# Nanobody variants against a DUF3892 domain protein

The target is a DUF3892 domain-containing protein from Actinomycetes, and the sequence shown may be a single domain of it. The site comprises several β-strands, their adjoining loops and the C-terminal stretch. All structures and effects on binding are a prediction model's presumably reasonable estimates, not measurements.

Target sequence: MAEYEIVCTVQTGCTAGGHILAVGRGGDVLRVDDVYTSMDNGDRYFTDADGRKAYVRKWACTCGVGTLKSAADATLRNNLDSLPLCG

Starting nanobody: EVQLVESGGRLVRTGGSLRLSCAASGRTSSIYATGWFRQAPGKEREVVAAIFPHYDLTWHADFVKGRFTISRDNAKNTVYLQMNSLKPEDTAVYYCAAADRPIRVDEDYDYWGQGTQVTVSS

Backbone model:
């Protein structure tokens, strides 16, 4: 059981807004499906901006695609959508 | 600079298959993402599939899922689009595009090929 900070994302758009395809965690980029499997095994994922930690949860986009969402307010810097794209 | 040349577009029957190729030259090691786009007459250009070679990550639009597959041959600097179960609505000019910077799948890519025509008949 581990906790991982997400520091970047790989994103796409859909008609309902952007989706997270993959996330970067300490040098690794993982697809959302692998993150789901990791979470099912007891691992936790979070964002952290200026000491403000927000945990990530599974989420279904209104377009039907499974993705990830942080508990952070949409306007906060630790929101998943506000992270830089993975380089 | 990166140059892209598409090939493989032709007339096929409904239910048929076709493989498009996108050969890349120039500074190909800098490619962050390669995408396939299509544009039918009178319609907006739309992203079909994308591949991120650095992450071994692929993406496909919902309207082609299960029918089209993007893939890459690293040795040939070539990206492919395998198109199966083709329908008349797949008729379009297909474009290959690449970016050498982090982008979202549906953003404007930096480099574009000339396009290859795919026509699917009834």

Numbering is sequential along each chain and follows no antibody scheme. Initially, the binder's CDR2 covers target Val10, Thr12, Leu21, Val29 and Arg31. CDR1 meets target Cys86 and Gly87, while CDR3 runs from target Leu85 to Gln11 and Thr12.

## 1. Y55W

Binder Tyr55, in CDR2, rests against target Val10, Val29 and Cys86 and hydrogen-bonds to the Gly87 backbone. With Y55W, predicted binding is improved, and this variant becomes the current lead. Tryptophan gives up the hydrogen bond but contacts the same residues. Its larger ring probably covers this mostly nonpolar patch more fully.

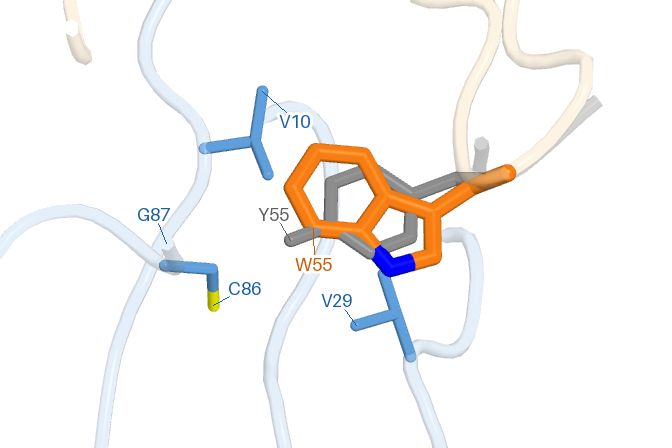
Y55W with target Val10, Val29, Cys86 and Gly87, showing the old side chain in gray, the new in orange and target residues in blue. Dashes in these pictures mark polar contacts in a single prediction; the discussion ignores those that don't recur across predictions.

## 2. Y32G

Y32G removes the CDR1 tyrosine that hydrogen-bonds to the backbone of target Cys86 and lies against Gly87. The mutation is predicted to be very harmful and is not kept. No reliable binding arrangement emerges. Losing the side chain may release the target's C-terminus, and glycine may also loosen CDR1.

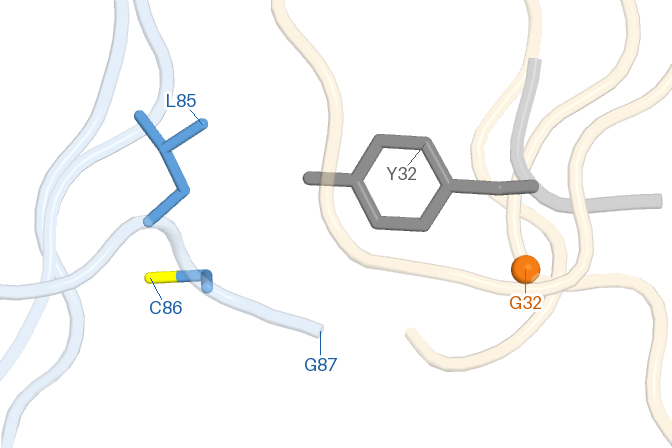
Y32G beside target Leu85, Cys86 and Gly87.

## 3. P102Y

In CDR3, Pro102 sits against target Leu85. P102Y is expected to reduce affinity sharply, so proline stays. The variant cannot be placed on the target with confidence. Plausibly, the compact proline ring both shapes the loop and fits a space too tight for tyrosine.

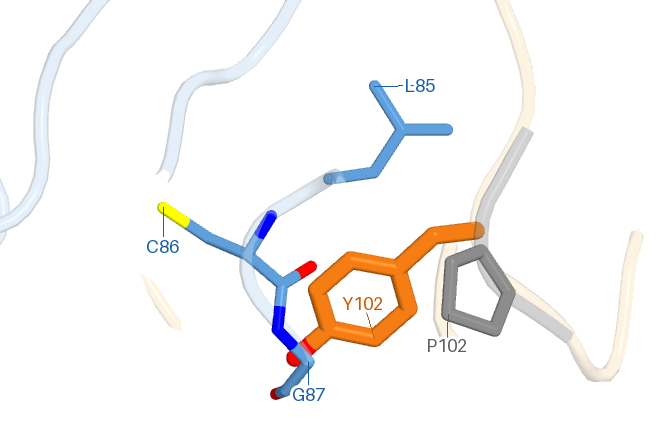
P102Y, laid onto the earlier design's pose, with target Leu85, Cys86 and Gly87.

## 4. L57V and T58R

Both mutations fall in CDR2, where Leu57 contacts target Val10, Leu21 and Arg31, and binder Thr58 only grazes target Leu21. The pair is expected to enhance affinity and is carried forward.

Val57 retains target Leu21 and Arg31, while Arg58 finds no lasting partner. CDR3 also gains contacts: Arg104 meets target Gly13, and Val105 and Asp106 hydrogen-bond to the target backbone at Thr12 and Cys14, respectively. The shorter valine may let the binder settle closer, although neither mutation is tested alone.

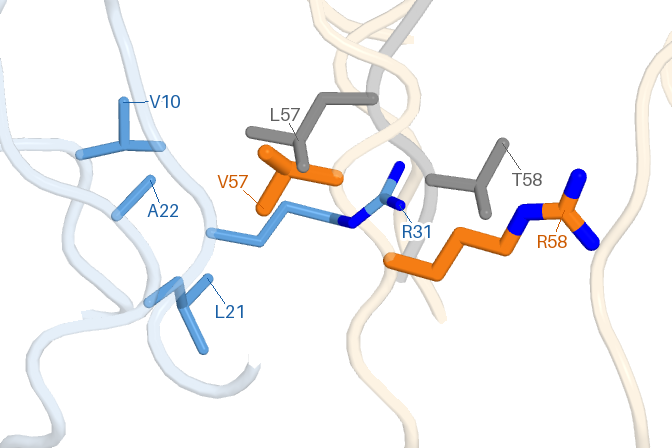
L57V and T58R with target Val10, Leu21, Ala22 and Arg31.

## 5. Y32N

Y32N puts a small amide in place of the binder tyrosine that touches target Cys86 and bonds to its backbone. Predicted binding is greatly reduced, and the current lead stands.

Asn32 hardly reaches Cys86, suggesting that a polar group is of little use here without tyrosine's length. Binder Val57 and Pro102 pick up target Ala22 and Gly87, respectively, but Val105 and Asp106 in CDR3 lose their backbone pairing with target Thr12.

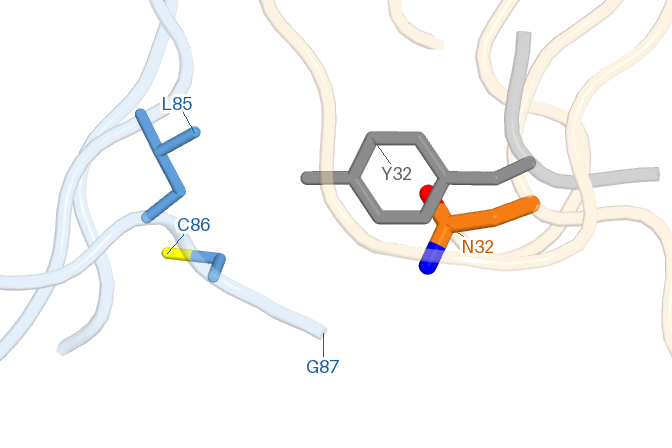
Y32N near target Leu85, Cys86 and Gly87.

## 6. F52M

The ring of binder Phe52 lies on target Val10. Exchanging it for methionine is predicted to be strongly harmful, and phenylalanine is retained. Met52 still touches Val10, while CDR3 trades its backbone pairing with target Thr12 for other hydrogen bonds. The local contact does not explain so large a loss, though a flexible chain may brace the interface less well than a ring.

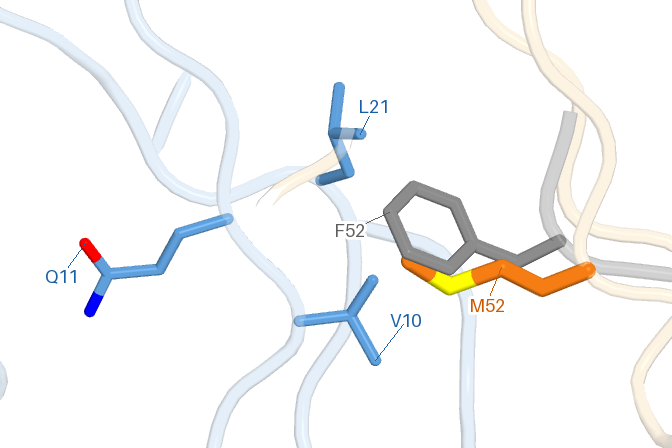
F52M with target Val10, Gln11 and Leu21.

## 7. W55Y, A99P and D108G

W55Y reverts the tryptophan covering target Val10, Val29, Cys86 and Gly87, while A99P and D108G alter CDR3 residues with no persistent target contact. Together they greatly reduce predicted binding, and none is kept.

The complex is too uncertain to assign contacts. Since the starting design docks with Tyr55, the reversion alone seems an incomplete explanation, and proline or glycine may disturb the shape of CDR3.

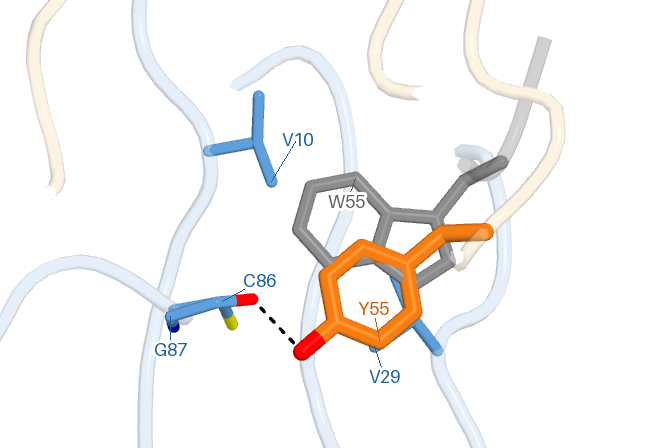
W55Y against target Val10, Val29, Cys86 and Gly87.

## 8. Y32S

Y32S keeps a hydroxyl at the binder position where tyrosine bonds to the backbone of target Cys86. A large drop in affinity is expected, so Tyr32 remains. The variant has no dependable pose. Taken with glycine and asparagine, serine suggests that this position needs the reach and bulk of the aromatic ring.

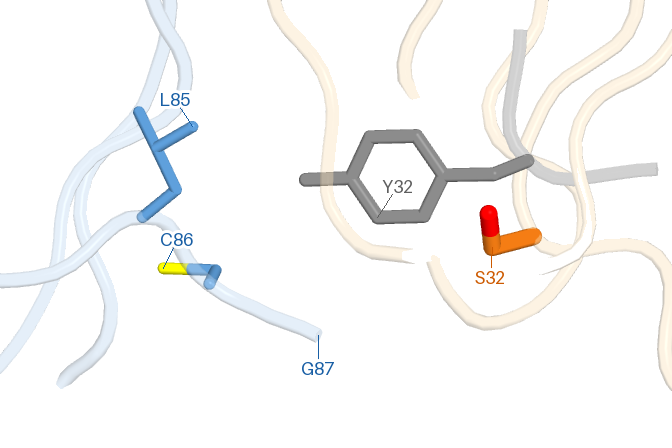
Y32S alongside target Leu85, Cys86 and Gly87.

## 9. F52Y, D56Q and D106L

In the current lead, Phe52 touches target Val10, and Asp56 forms a salt bridge and a backbone hydrogen bond with target Arg31. Binder Asp106 lies along target Thr12 to Ala16, hydrogen-bonding to Thr12, Cys14 and Thr15. Mutating all three is predicted to be very harmful, and the variant is set aside.

The binder shifts. Its Tyr52 adds contact with target Leu21 and a bond to the Gln11 backbone, but Gln56 only brushes target Arg31, and Leu106 scarcely meets target Gly13 and Cys14. Losing the aspartates' polar interactions may contribute, as may the new tyrosine.

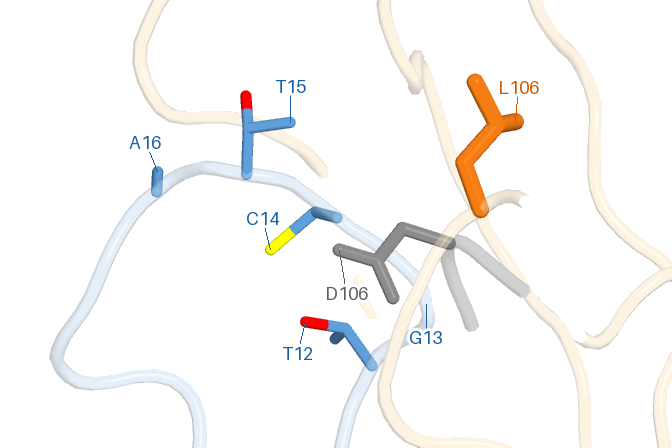
D106L with target Thr12, Gly13, Cys14, Thr15 and Ala16.

## 10. V105P

Binder Val105 pairs its backbone with those of target Gln11 and Thr12 and leans on Thr12. With V105P, predicted binding is severely reduced, leaving the current lead in place. No credible pose is obtained. Proline lacks a backbone NH and restricts backbone angles, so it probably distorts this part of CDR3.

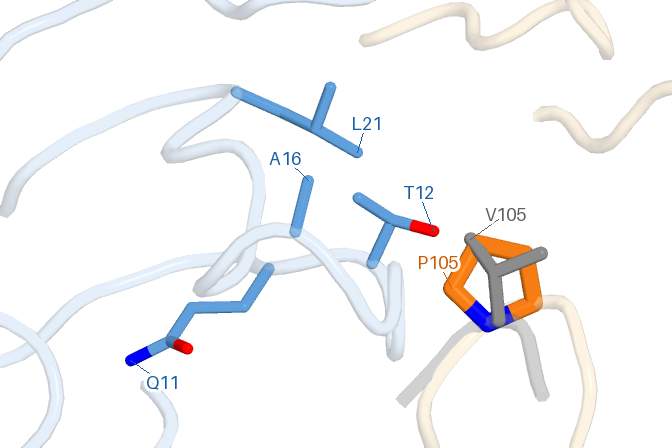
V105P near target Gln11, Thr12, Ala16 and Leu21.

## 11. H54R, R58T and V105T

Binder His54 and Arg58 have no stable target partners, whereas Val105 pairs with the backbone of target Gln11 and Thr12. The three mutations together are predicted to be helpful. This variant becomes the current lead, with position 58 back to its starting threonine.

In a shifted pose, Arg54 lies against target Gly87 and hydrogen-bonds to its backbone, where a positive charge may suit the end of the chain. Thr58 skims target Leu21 and Arg31. Thr105 loses the backbone pairing and only grazes target Gly13, Gly17 and Gly18, while binder Arg104 leaves target Gln11 and Gly13. In CDR2, Phe52 gains target Leu21, and Trp59 gains target Cys14 and Val65. Broader CDR2 contact may outweigh the CDR3 losses, but no single mutation can be credited.

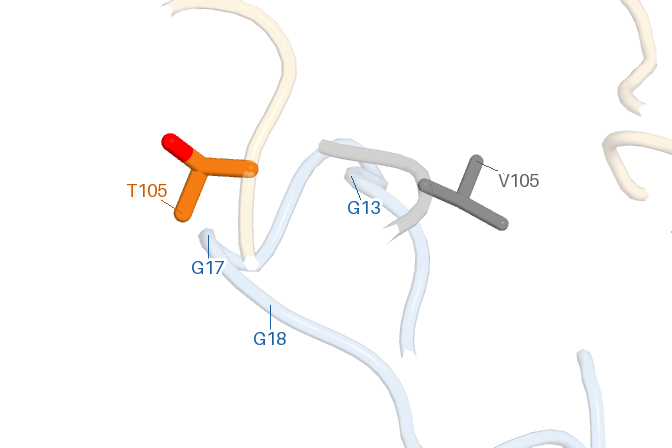
V105T, with the old binder laid onto the new pose, beside target Gly13, Gly17 and Gly18.

## 12. R54L, I103P and R104K

Binder Arg54 holds target Gly87, and Ile103 lightly touches target Gln11, Thr12 and Leu85. Binder Arg104 now bonds to the backbone of target Asp81 and Leu83 and rests on Leu85. This triple mutation is expected to reduce affinity greatly and is dropped.

Its placement is unresolved. Leucine has no side-chain hydrogen-bond donor, lysine bridges backbone carbonyls less readily than arginine, and proline may bend CDR3. Any of these could be responsible.

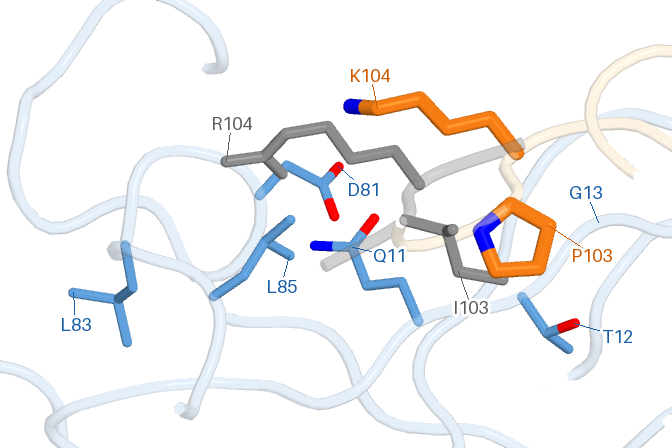
R104K and I103P with target Gln11, Thr12, Gly13, Asp81, Leu83 and Leu85.

## 13. R54Y and I103R

R54Y replaces the arginine bonded to target Gly87, and I103R replaces the isoleucine that brushes target Gln11, Thr12 and Leu85. Predicted binding falls steeply, and neither mutation is adopted. Without a trustworthy pose, the explanation is tentative: the link to Gly87 may be lost, or a long, charged side chain may fit poorly beside Leu85.

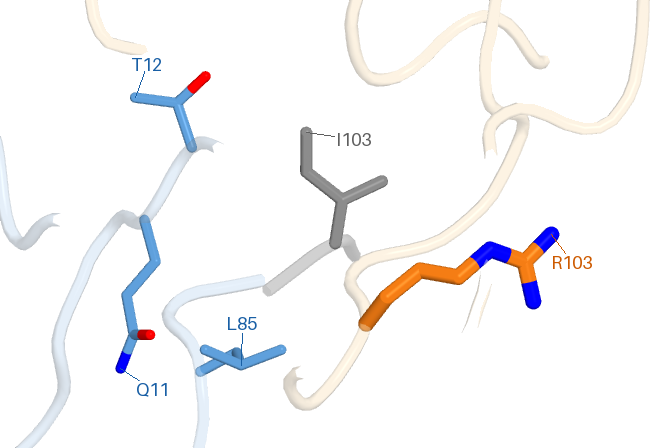
I103R, laid onto the earlier design's pose, with target Gln11, Thr12 and Leu85.

## 14. F52I, W55R and D106G

Binder Phe52 covers target Val10 and Leu21, and Trp55 covers target Val10, Val29, Cys86 and Gly87. Binder Asp106 now makes only glancing contact with target Gly13. The combination is predicted to be highly harmful and is not carried forward.

No well-defined complex results. Removing both aromatic rings and putting a charge over the target's valines is a likely cause, although the glycine's effect cannot be separated.

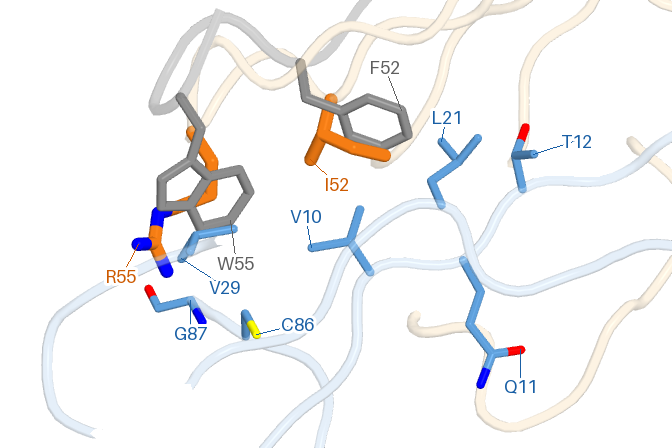
W55R and F52I among target Val10, Gln11, Thr12, Leu21, Val29, Cys86 and Gly87.

## 15. F52Y and V57I

These mutations slightly enlarge binder Phe52, which sits on target Val10 and Leu21, and binder Val57, which meets target Leu21 and Arg31. Affinity is expected to be much lower, so the current lead is retained.

Both residues keep their partners, and Tyr52 adds a hydrogen bond to the backbone of target Gln11, so the contacts do not account for the result. Crowding or the cost of burying a hydroxyl is possible. Variant 9 also carries Tyr52 and fares poorly, but neither variant isolates it.

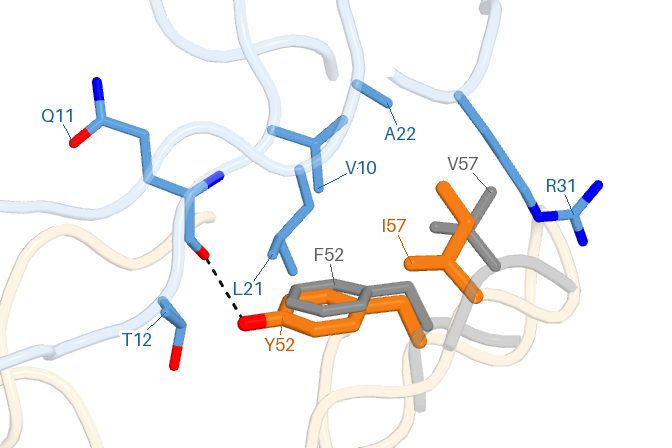
F52Y and V57I with target Val10, Gln11, Thr12, Leu21, Ala22 and Arg31.

## 16. W59L and T105Y

Binder Trp59 spans target Thr12, Cys14, His19, Leu21 and Val65, while Thr105 just reaches target Gly13, Gly17 and Gly18. With both mutated, predicted binding is reduced, and the pair is not kept.

Leu59 holds target Thr12, Leu21 and Val65 but loses Cys14 and His19. Tyr105 settles on target Gly17 and Gly18, and binder Arg104 gains a backbone bond to target Gly13. These additions may not make up for the broad tryptophan surface.

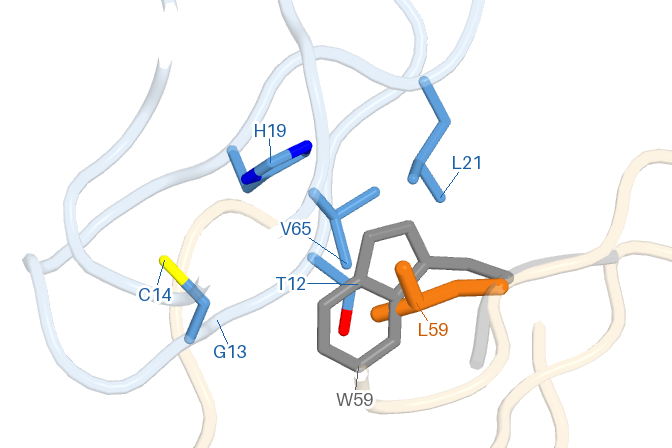
W59L with target Thr12, Gly13, Cys14, His19, Leu21 and Val65.

## 17. R54T, I103V and T105N

Binder Arg54 bonds to target Gly87. In CDR3, Ile103 lies loosely by target Gln11, Thr12 and Leu85, and Thr105 by target Gly13, Gly17 and Gly18. Changing all three is predicted to be very harmful, and the current lead stands.

Thr54 makes no lasting contact, and Val103 and Asn105 remain peripheral. Binder Val57 also loses target Leu21, and Trp59 loses target Cys14. Releasing Gly87 may loosen CDR2 as a whole, though the CDR3 mutations could contribute.

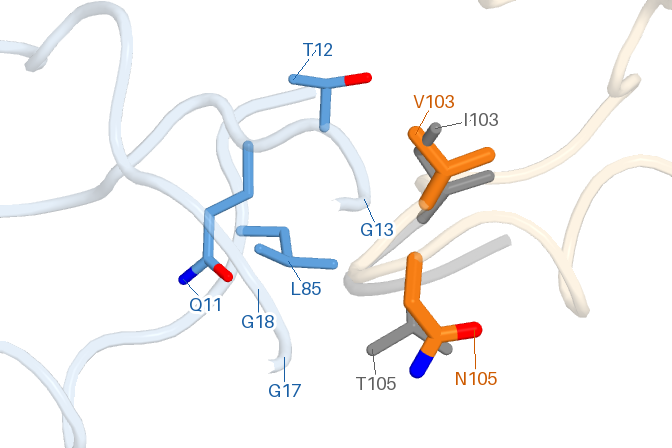
I103V and T105N with target Gln11, Thr12, Gly13, Gly17, Gly18 and Leu85.

## Final design and the target's preferences

Variant 11 is the best overall, carrying H54R, Y55W, L57V and V105T relative to the start. Its predicted binding is greatly improved over the starting design, and its interface is modelled with confidence.

Final nanobody: EVQLVESGGRLVRTGGSLRLSCAASGRTSSIYATGWFRQAPGKEREVVAAIFPRWDVTWHADFVKGRFTISRDNAKNTVYLQMNSLKPEDTAVYYCAAADRPIRTDEDYDYWGQGTQVTVSS

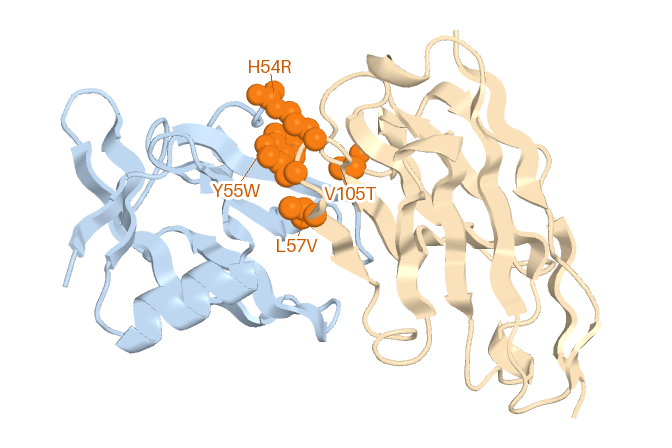
The whole final complex, with the target in pale blue, the binder in pale orange and side chains that differ from the start as orange spheres.

The predictions favor a CDR2 that covers the target's nonpolar strand surface around Val10, Leu21 and Val29. This means phenylalanine at binder position 52, broad tryptophan rings at 55 and 59, and a compact valine at 57. Single mutations support the choices at 52 and 55, whereas those at 57 and 59 rest on combined changes. At the edge, framework Asp62 touches target Gly64, but its importance is untested.

At the target's C-terminal stretch, the predictions favor long side chains that hydrogen-bond to the backbone: binder Tyr32 to target Cys86, Arg54 to target Gly87, and Arg104 to target Asp81 and Leu83. The evidence is most direct for Tyr32, since the arginines change only alongside other residues. Compact binder Pro102 fits against target Leu85.

The predictions argue against small residues at binder position 32, methionine at 52, tyrosine at 102 and proline at 105. With less certainty, they also disfavor tyrosine at 52, a positive charge at 55, loss of Arg54 and other new prolines in CDR3.